The target is small ribosomal subunit protein bS6 from Bacteroidota.

Target sequence: MVKHYETVFILTPVLSEEQAKETVKKYKEFLEQNGAQNIYEEFWGLRKLAYPIQKKTTGFYHLFQYETERNDLVSLLELNFRRDERVMRYLTVKLDKYGIEWNEKRKKQQAENKNKEKNKIEL

Starting minibinder: QEELKSLFELIKIYAEYRYKGFKNYSVFKNLIEKFLEIVEEDEEADDDRAIEKFTKLLKLFDKLAFQ

The two are predicted to dock like this:
Amino acid sequence: MVKHYETVFILTPVLSEEQAKETVKKYKEFLEQNGAQNIYEEFWGLRKLAYPIQKKTTGFYHLFQYETERNDLVSLLELNFRRDERVMRYLTVKLDKYGIEWNEKRKKQQAENKNKEKNKIEL
Amino acid sequence: QEELKSLFELIKIYAEYRYKGFKNYSVFKNLIEKFLEIVEEDEEADDDRAIEKFTKLLKLFDKLAFQ
Repeated sequence: MVKHYETVFILTPVLSEEQAKETVKKYKEFLEQNGAQNIYEEFWGLRKLAYPIQKKTTGFYHLFQYETERNDLVSLLELNFRRDERVMRYLTVKLDKYGIEWNEKRKKQQAENKNKEKNKIEL
Repeated sequence: QEELKSLFELIKIYAEYRYKGFKNYSVFKNLIEKFLEIVEEDEEADDDRAIEKFTKLLKLFDKLAFQ
């Protein structure tokens, strides 16, 4: 049975943006090598933290959406996060049917809103 | 607990990511904030329990946002 997840994680701001992207690439490859499929990602970049983590007030945010048939992929991923000093914090959420469908609806809405905002500068 | 507070940060940012464009986002935001207050007051709360309860709340939001 295929399971659907979203993982958001924060990398230390000590990294350059290029080093952060290299770290993200390592984790994308990790997911691919361990049974993840249909990987979608967003790099949210350096953002302020509402609560300091490890005395840092900023961090690089990255999002993966992925699918897997493995029951233990998330546990393995999060174990690697815990052992990686570059990763300050992480959160994984399992999606159901509505979560998957909401993601598709939201992506379509974002595309439509960009077109409307481009053509509609009025009110 | 410092670990829970950092999780709250991620929950807030993640909820904003998923729902900010939804017309009832202010209601979802308020419910998230109330949820976090409840978890903060629960001395037995840990990451796994908080995430499990958050996931249930998220499933309700996704169902409402999809329709």

Every structure and binding effect here is a computational prediction, not a measurement.

## Round 1: T55S+D62R

Binder T55 only grazes target V93 and K94, while D62 rests against target Y98 and G99, near the like-charged D96. The predicted call is binding greatly weakened relative to the starting design, which remains the working design.

S55 makes no lasting contact, R62 merely brushes the surrounding target residues, and binder Y17 loses side-chain hydrogen bonds to target E6 and R106. Arginine looks like a natural partner for D96, but no salt bridge appears. It may be too long here, though either swap could be responsible.

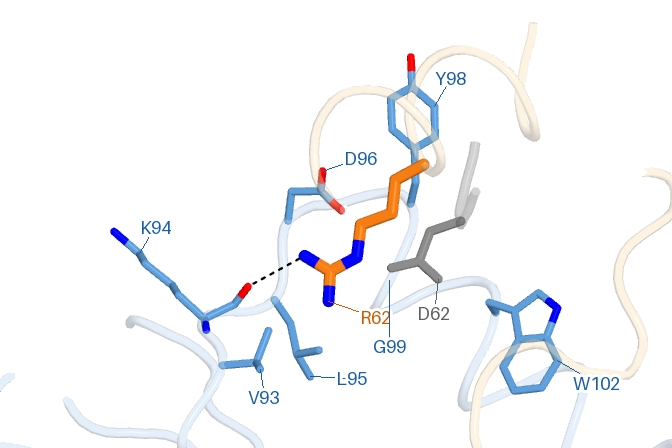
D62R near target D96, Y98 and G99, with the old side chain gray, the new one orange and target residues blue. Here and below, any dashes link polar atoms that lie close in one sampled model; only those that persist from model to model count as bonds in the text.

## Round 2: L10Y+K63A

Binder L10 nestles among target V8, I10, Y61, R89, Y90 and L91, and K63 leans on target Y98. The pair may make the binder far less potent, by prediction, and is dropped.

The variant has no reliable docked arrangement, so its contacts can't be read. Tyrosine could be too bulky for the largely hydrophobic site around leucine.

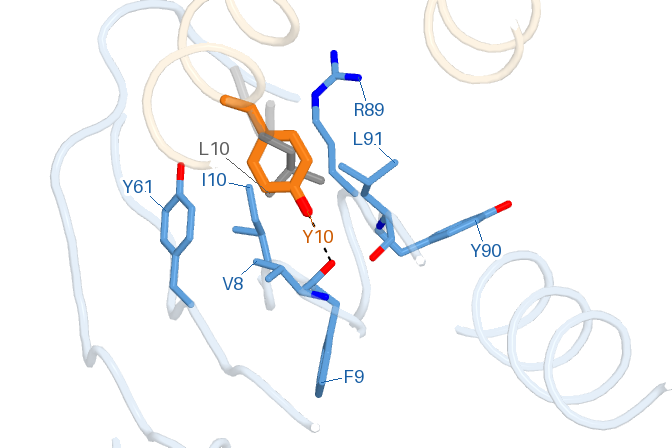
L10Y among target V8, I10, Y61 and L91.

## Round 3: Y14F+F54Y

Binder Y14 hydrogen-bonds to target E6 and touches V8, L91 and V93, while F54 also meets V93. Were the binder to take on both swaps, the expected result would be a large loss of binding, so neither stays.

F14 gives up the hydrogen bond and L91, and Y54 shifts from V93 to L91. Adding a hydroxyl at 54 may disturb hydrophobic packing, but its effect can't be separated from removing one at 14.

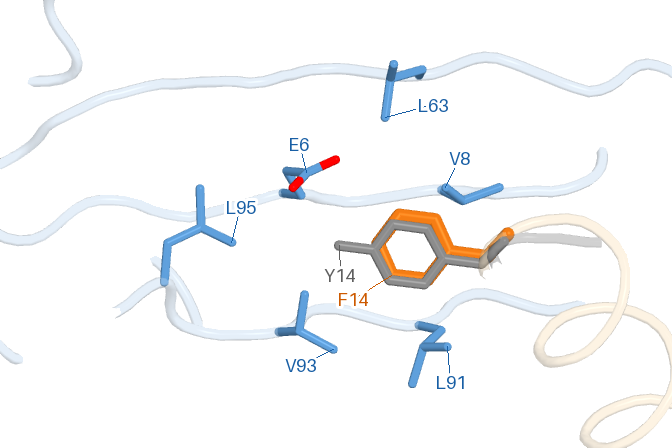
Y14F beside target E6, V8 and V93.

## Round 4: L10K+K63Y

These swaps again replace binder L10, in its hydrophobic site, and K63, against target Y98. For modelled binding they are very harmful, and the working design stands.

No trustworthy placement emerges. Burying lysine's charge among nonpolar side chains and next to target R89 is a plausible cause, although Y63 may contribute.

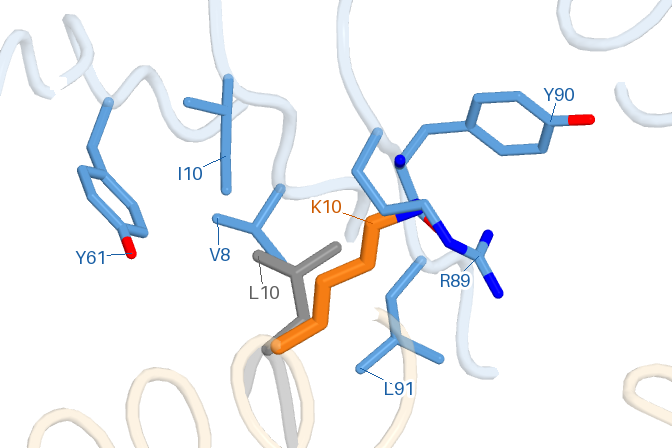
L10K, laid onto the earlier design's pose, near target V8, I10, R89 and L91.

## Round 5: Y19F+F66V

Binder Y19 lies against target W102, and F66 against Y98 and E101. In simulations of the complex, this variant is predicted to bind more favorably, and it becomes the working design.

F19 keeps W102. V66 retains both old partners, adds W102 and makes a backbone hydrogen bond to target K105. A compact side chain may let the binder's tail settle closer to this target helix, though the credit belongs to the pair.

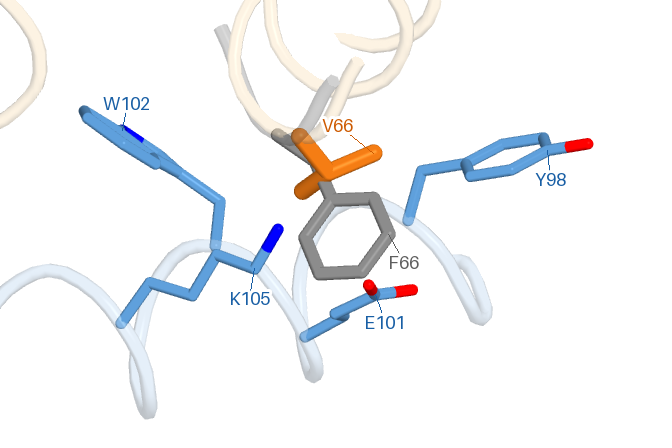
F66V beside target Y98, E101, W102 and K105.

## Round 6: E3R+D62T

Binder E3 hydrogen-bonds through its backbone to target R89, and D62 sits on Y98 and G99. The thing to know about this pair is that it weakens the predicted interaction, so it is set aside.

R3 keeps the backbone bond but brings a positive charge close to R89. T62 trades G99 for W102, and binder F54 loses target V93. Charge repulsion or a poorly fitting branched residue could each account for the drop.

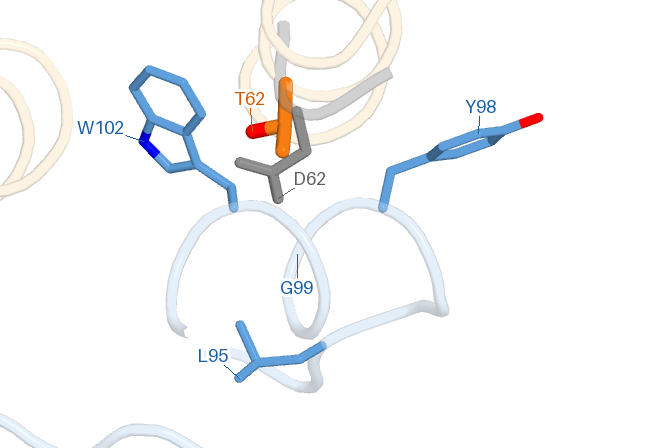
D62T near target Y98, G99 and W102.

## Round 7: E9D+K59N

Binder E9 touches target A50 and hydrogen-bonds to its backbone, while K59 contacts target D96. The computed call is improved binding, and both swaps join the working design.

D9 preserves the hydrogen bond and also touches target L49. N59 still meets D96, and binder D62 gains target W102. The shorter acid may hold the target loop more snugly, but neither swap is tested alone.

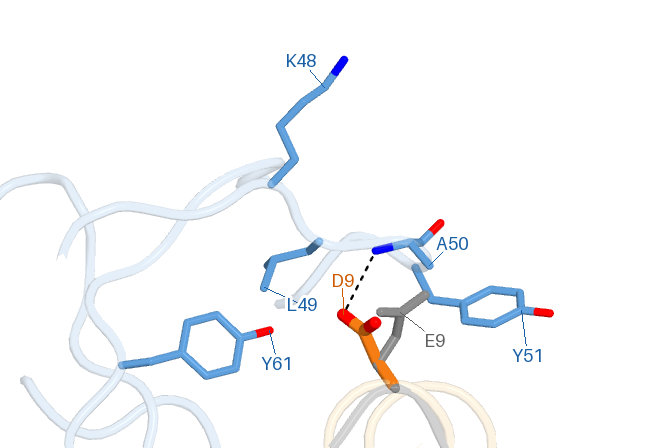
E9D at the target loop containing L49, A50 and Y51.

## Round 8: L10V+Y17F

Binder L10 fills its hydrophobic site, and Y17 hydrogen-bonds to target E6 and R106 while lying against W44, L63 and R106. The pair is predicted to leave the binder about equally potent and isn't adopted.

V10 reaches only target I10, R89 and L91. F17 loses the hydrogen bonds and rests on target W44 and R47. Apparently a smaller aliphatic residue at 10 and a plain ring at 17 suffice, perhaps helped by binder D9 gaining target Y51 and R18 gaining W102.

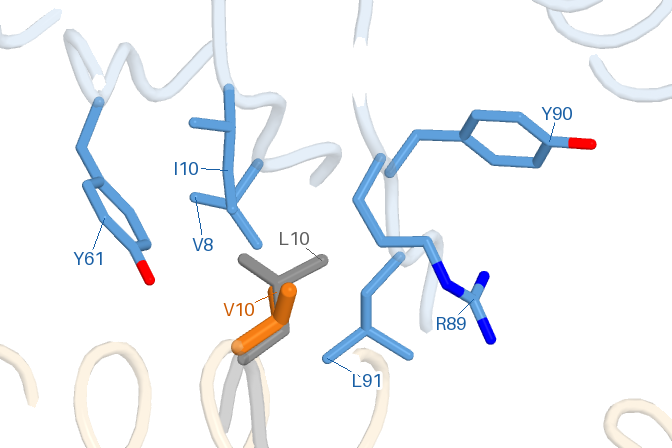
L10V among target I10, R89 and L91.

## Round 9: S6I+E16Q

Binder S6 touches target I53 and hydrogen-bonds to R89, whereas E16 has no persistent partner on the target. With these swaps, the expected result is a loss of binding, so the working design holds.

I6 contacts target Y51, I53 and R89 but can't make serine's hydrogen bond, and binder E3 loses its own bond to R89. Q16 stays out of contact. Extra hydrophobic surface probably fails to repay the lost polar contacts.

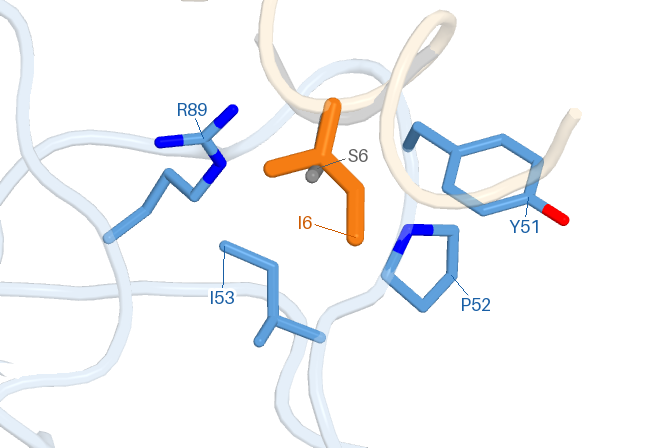
S6I beside target Y51, I53 and R89.

## Round 10: E2P+T55Q

Binder E2 has no consistent target contact at this stage, and T55 just skims target V93 and K94. The pair is beneficial for modelled binding and is carried forward.

Q55 lies along K94 and hydrogen-bonds to its backbone, suggesting that glutamine's reach suits this strand. P2 doesn't engage the target, though proline can suit the start of a helix. Binder R18 also gains target L95 and W102, while Y17 loses its bond to target E6.

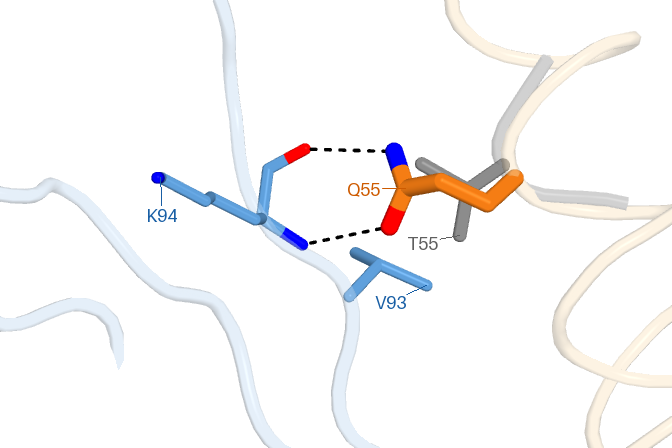
T55Q next to target V93 and K94.

## Round 11: D9H+Y14F

Binder D9 now hydrogen-bonds to the backbone of target A50 and Y51, and Y14 to target E6. In simulations, the variant is predicted to bind less favorably than the working design, so it is discarded.

H9 keeps the A50 bond but exchanges Y51 for a bond to target Y61. F14 still touches E6 without bonding to it. A looser hold on the loop or the missing hydroxyl might be the cost.

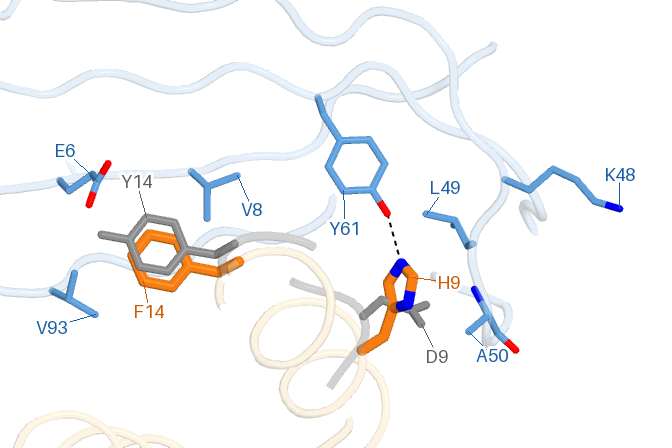
Y14F and D9H near target E6, V8, A50 and Y61.

## Round 12: L58F+V66I

Binder L58 touches target V93, and V66 meets Y98, E101 and W102. The takeaway is a weaker predicted interaction, so both original residues stay.

The larger side chains keep the same partners, which explains little. Added bulk may nudge the binder, since its R18 loses target L95 and W102 and its I13 loses target R47.

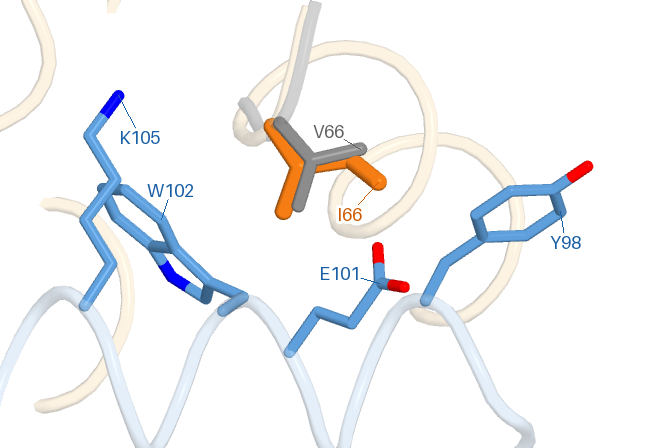
V66I beside target Y98, E101 and W102.

## Round 13: Y17H+D62L

Binder Y17 lies against target W44 and L63 and hydrogen-bonds to Q65 and R106, while D62 covers target Y98 and G99. The predicted call is greatly weakened binding, and the pair is dropped.

H17 retains only W44, and L62 adds W102. Since F17 is tolerated without hydrogen bonds in round 8, the likelier problems are histidine's smaller, more polar ring or a greasy residue at 62.

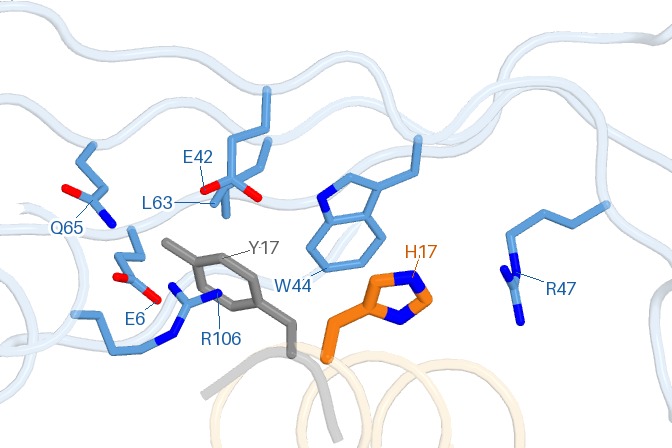
Y17H near target W44, L63, Q65 and R106.

## Round 14: I13V+K63R

Binder I13 contacts target W44, R47 and Y61, and K63 contacts Y98. These swaps should, by prediction, leave potency about equal, so the working design is unchanged.

V13 loses R47 but keeps both aromatic partners, and R63 still leans on Y98. Both conservative swaps seem to preserve the packing that matters.

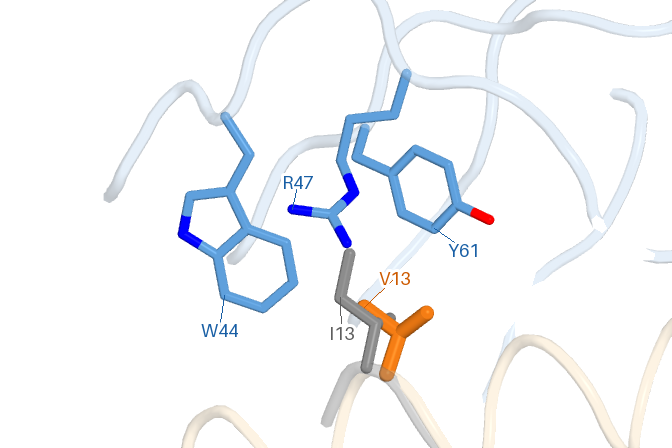
I13V beside target W44, R47 and Y61.

## Round 15: I13V+D62N

Binder I13, against target W44, R47 and Y61, now changes together with D62, which sits near target D96. Adopting both would bring no real change in computed binding, and neither is kept.

V13 behaves as before. N62 keeps target Y98 and G99 while removing the like-charge pairing with D96. That repulsion apparently costs little, and aspartate's size and shape may matter more than its charge.

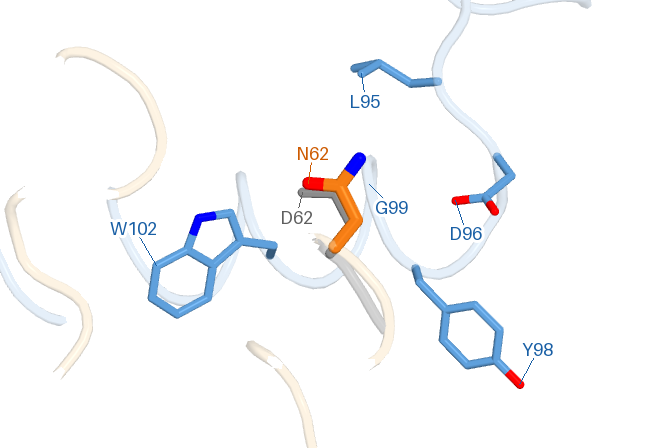
D62N near target D96, Y98 and G99.

## Round 16: S6D+F54M

Binder S6 touches target I53 and hydrogen-bonds to R89, and F54 rests on V93. For predicted binding the pair is very harmful, so it goes no further.

D6 forms a salt bridge with R89, and M54 touches target L91 and V93. However, binder E3 loses its R89 bond and L7 loses L91, just as with S6I. Serine may fit best here, or flexible methionine may be a poor substitute for the ring.

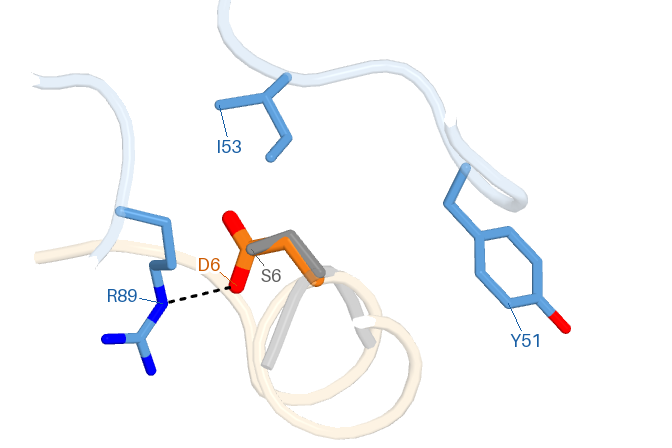
S6D beside target Y51, I53 and R89.

## Round 17: E3P+Y14E

Binder E3 makes its backbone bond to target R89, and Y14 bonds to target E6 while touching V8 and V93. In simulations, the variant is predicted to bind about as favorably as the working design, which is retained.

P3 preserves the backbone bond. E14 loses V8 and V93 and puts a negative charge beside E6, so the contacts don't readily explain the tie. Binder P2 and L7 gain target R89, and F8 gains Y51, which may compensate. Either way, Y14's hydrogen bond doesn't look indispensable.

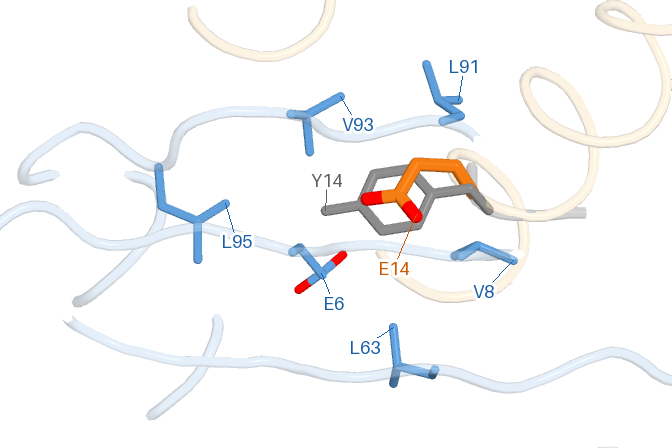
Y14E near target E6, V8 and V93.

## Round 18: L10W+K63L

Binder L10 occupies the site around target V8, I10 and L91, and K63 lies against Y98. The main point is a much weaker predicted interaction, so the swaps are dropped.

W10 adds target F9 but loses R89, while L63 keeps Y98. Binder L7 and F54 lose target L91 and V93 respectively, suggesting that tryptophan props the surfaces apart.

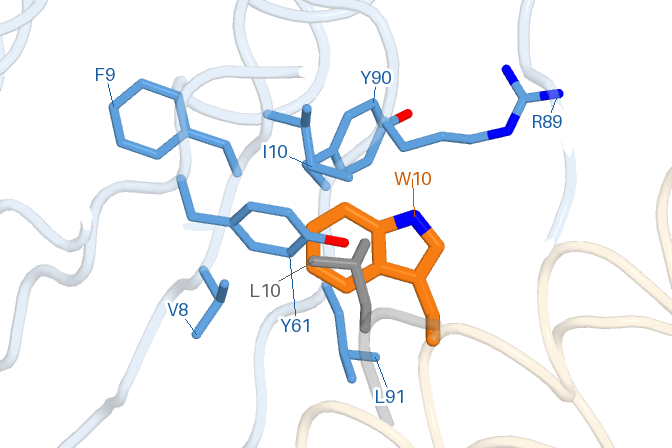
W10 from the L10W swap among target V8, F9, I10, Y61 and L91.

## What this target wants

The best design comes from round 10, carries E2P+E9D+Y19F+T55Q+K59N+F66V, and is predicted to bind far better than the start, with a confidently modelled interface.

Final sequence: QPELKSLFDLIKIYAEYRFKGFKNYSVFKNLIEKFLEIVEEDEEADDDRAIEKFQKLLNLFDKLAVQ

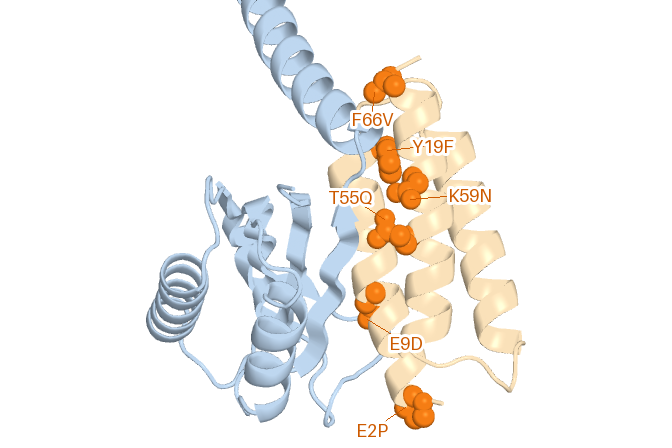
The final complex, with the target pale blue, the binder pale orange and side chains that differ from the start as orange spheres.

All swaps come in pairs, so single-position preferences are inferences. The predictions favor modest aliphatic side chains on the target's sheet: leucine or valine at binder 10, and isoleucine or valine at 13. They also favor keeping Y14 near target E6, F54 and L58 on V93, and tyrosine or phenylalanine at 17 against W44. Binder R18 and D47, never varied, form salt bridges with target E6 and R89 respectively.

Around that core, the favored binder residues are serine at 6 for target R89, aspartate at 9 for the A50–Y51 backbone, and glutamine at 55 for the K94 backbone. Against the target helix bearing Y98 and W102, they are phenylalanine at 19, aspartate or asparagine at 62, lysine or arginine at 63, and valine at 66.

The predictions argue against aromatic or positively charged residues at binder 10, although those variants all change K63 too. They also discourage replacing S6 or F54, enlarging 58 and 66 together, and putting arginine, threonine or leucine at 62.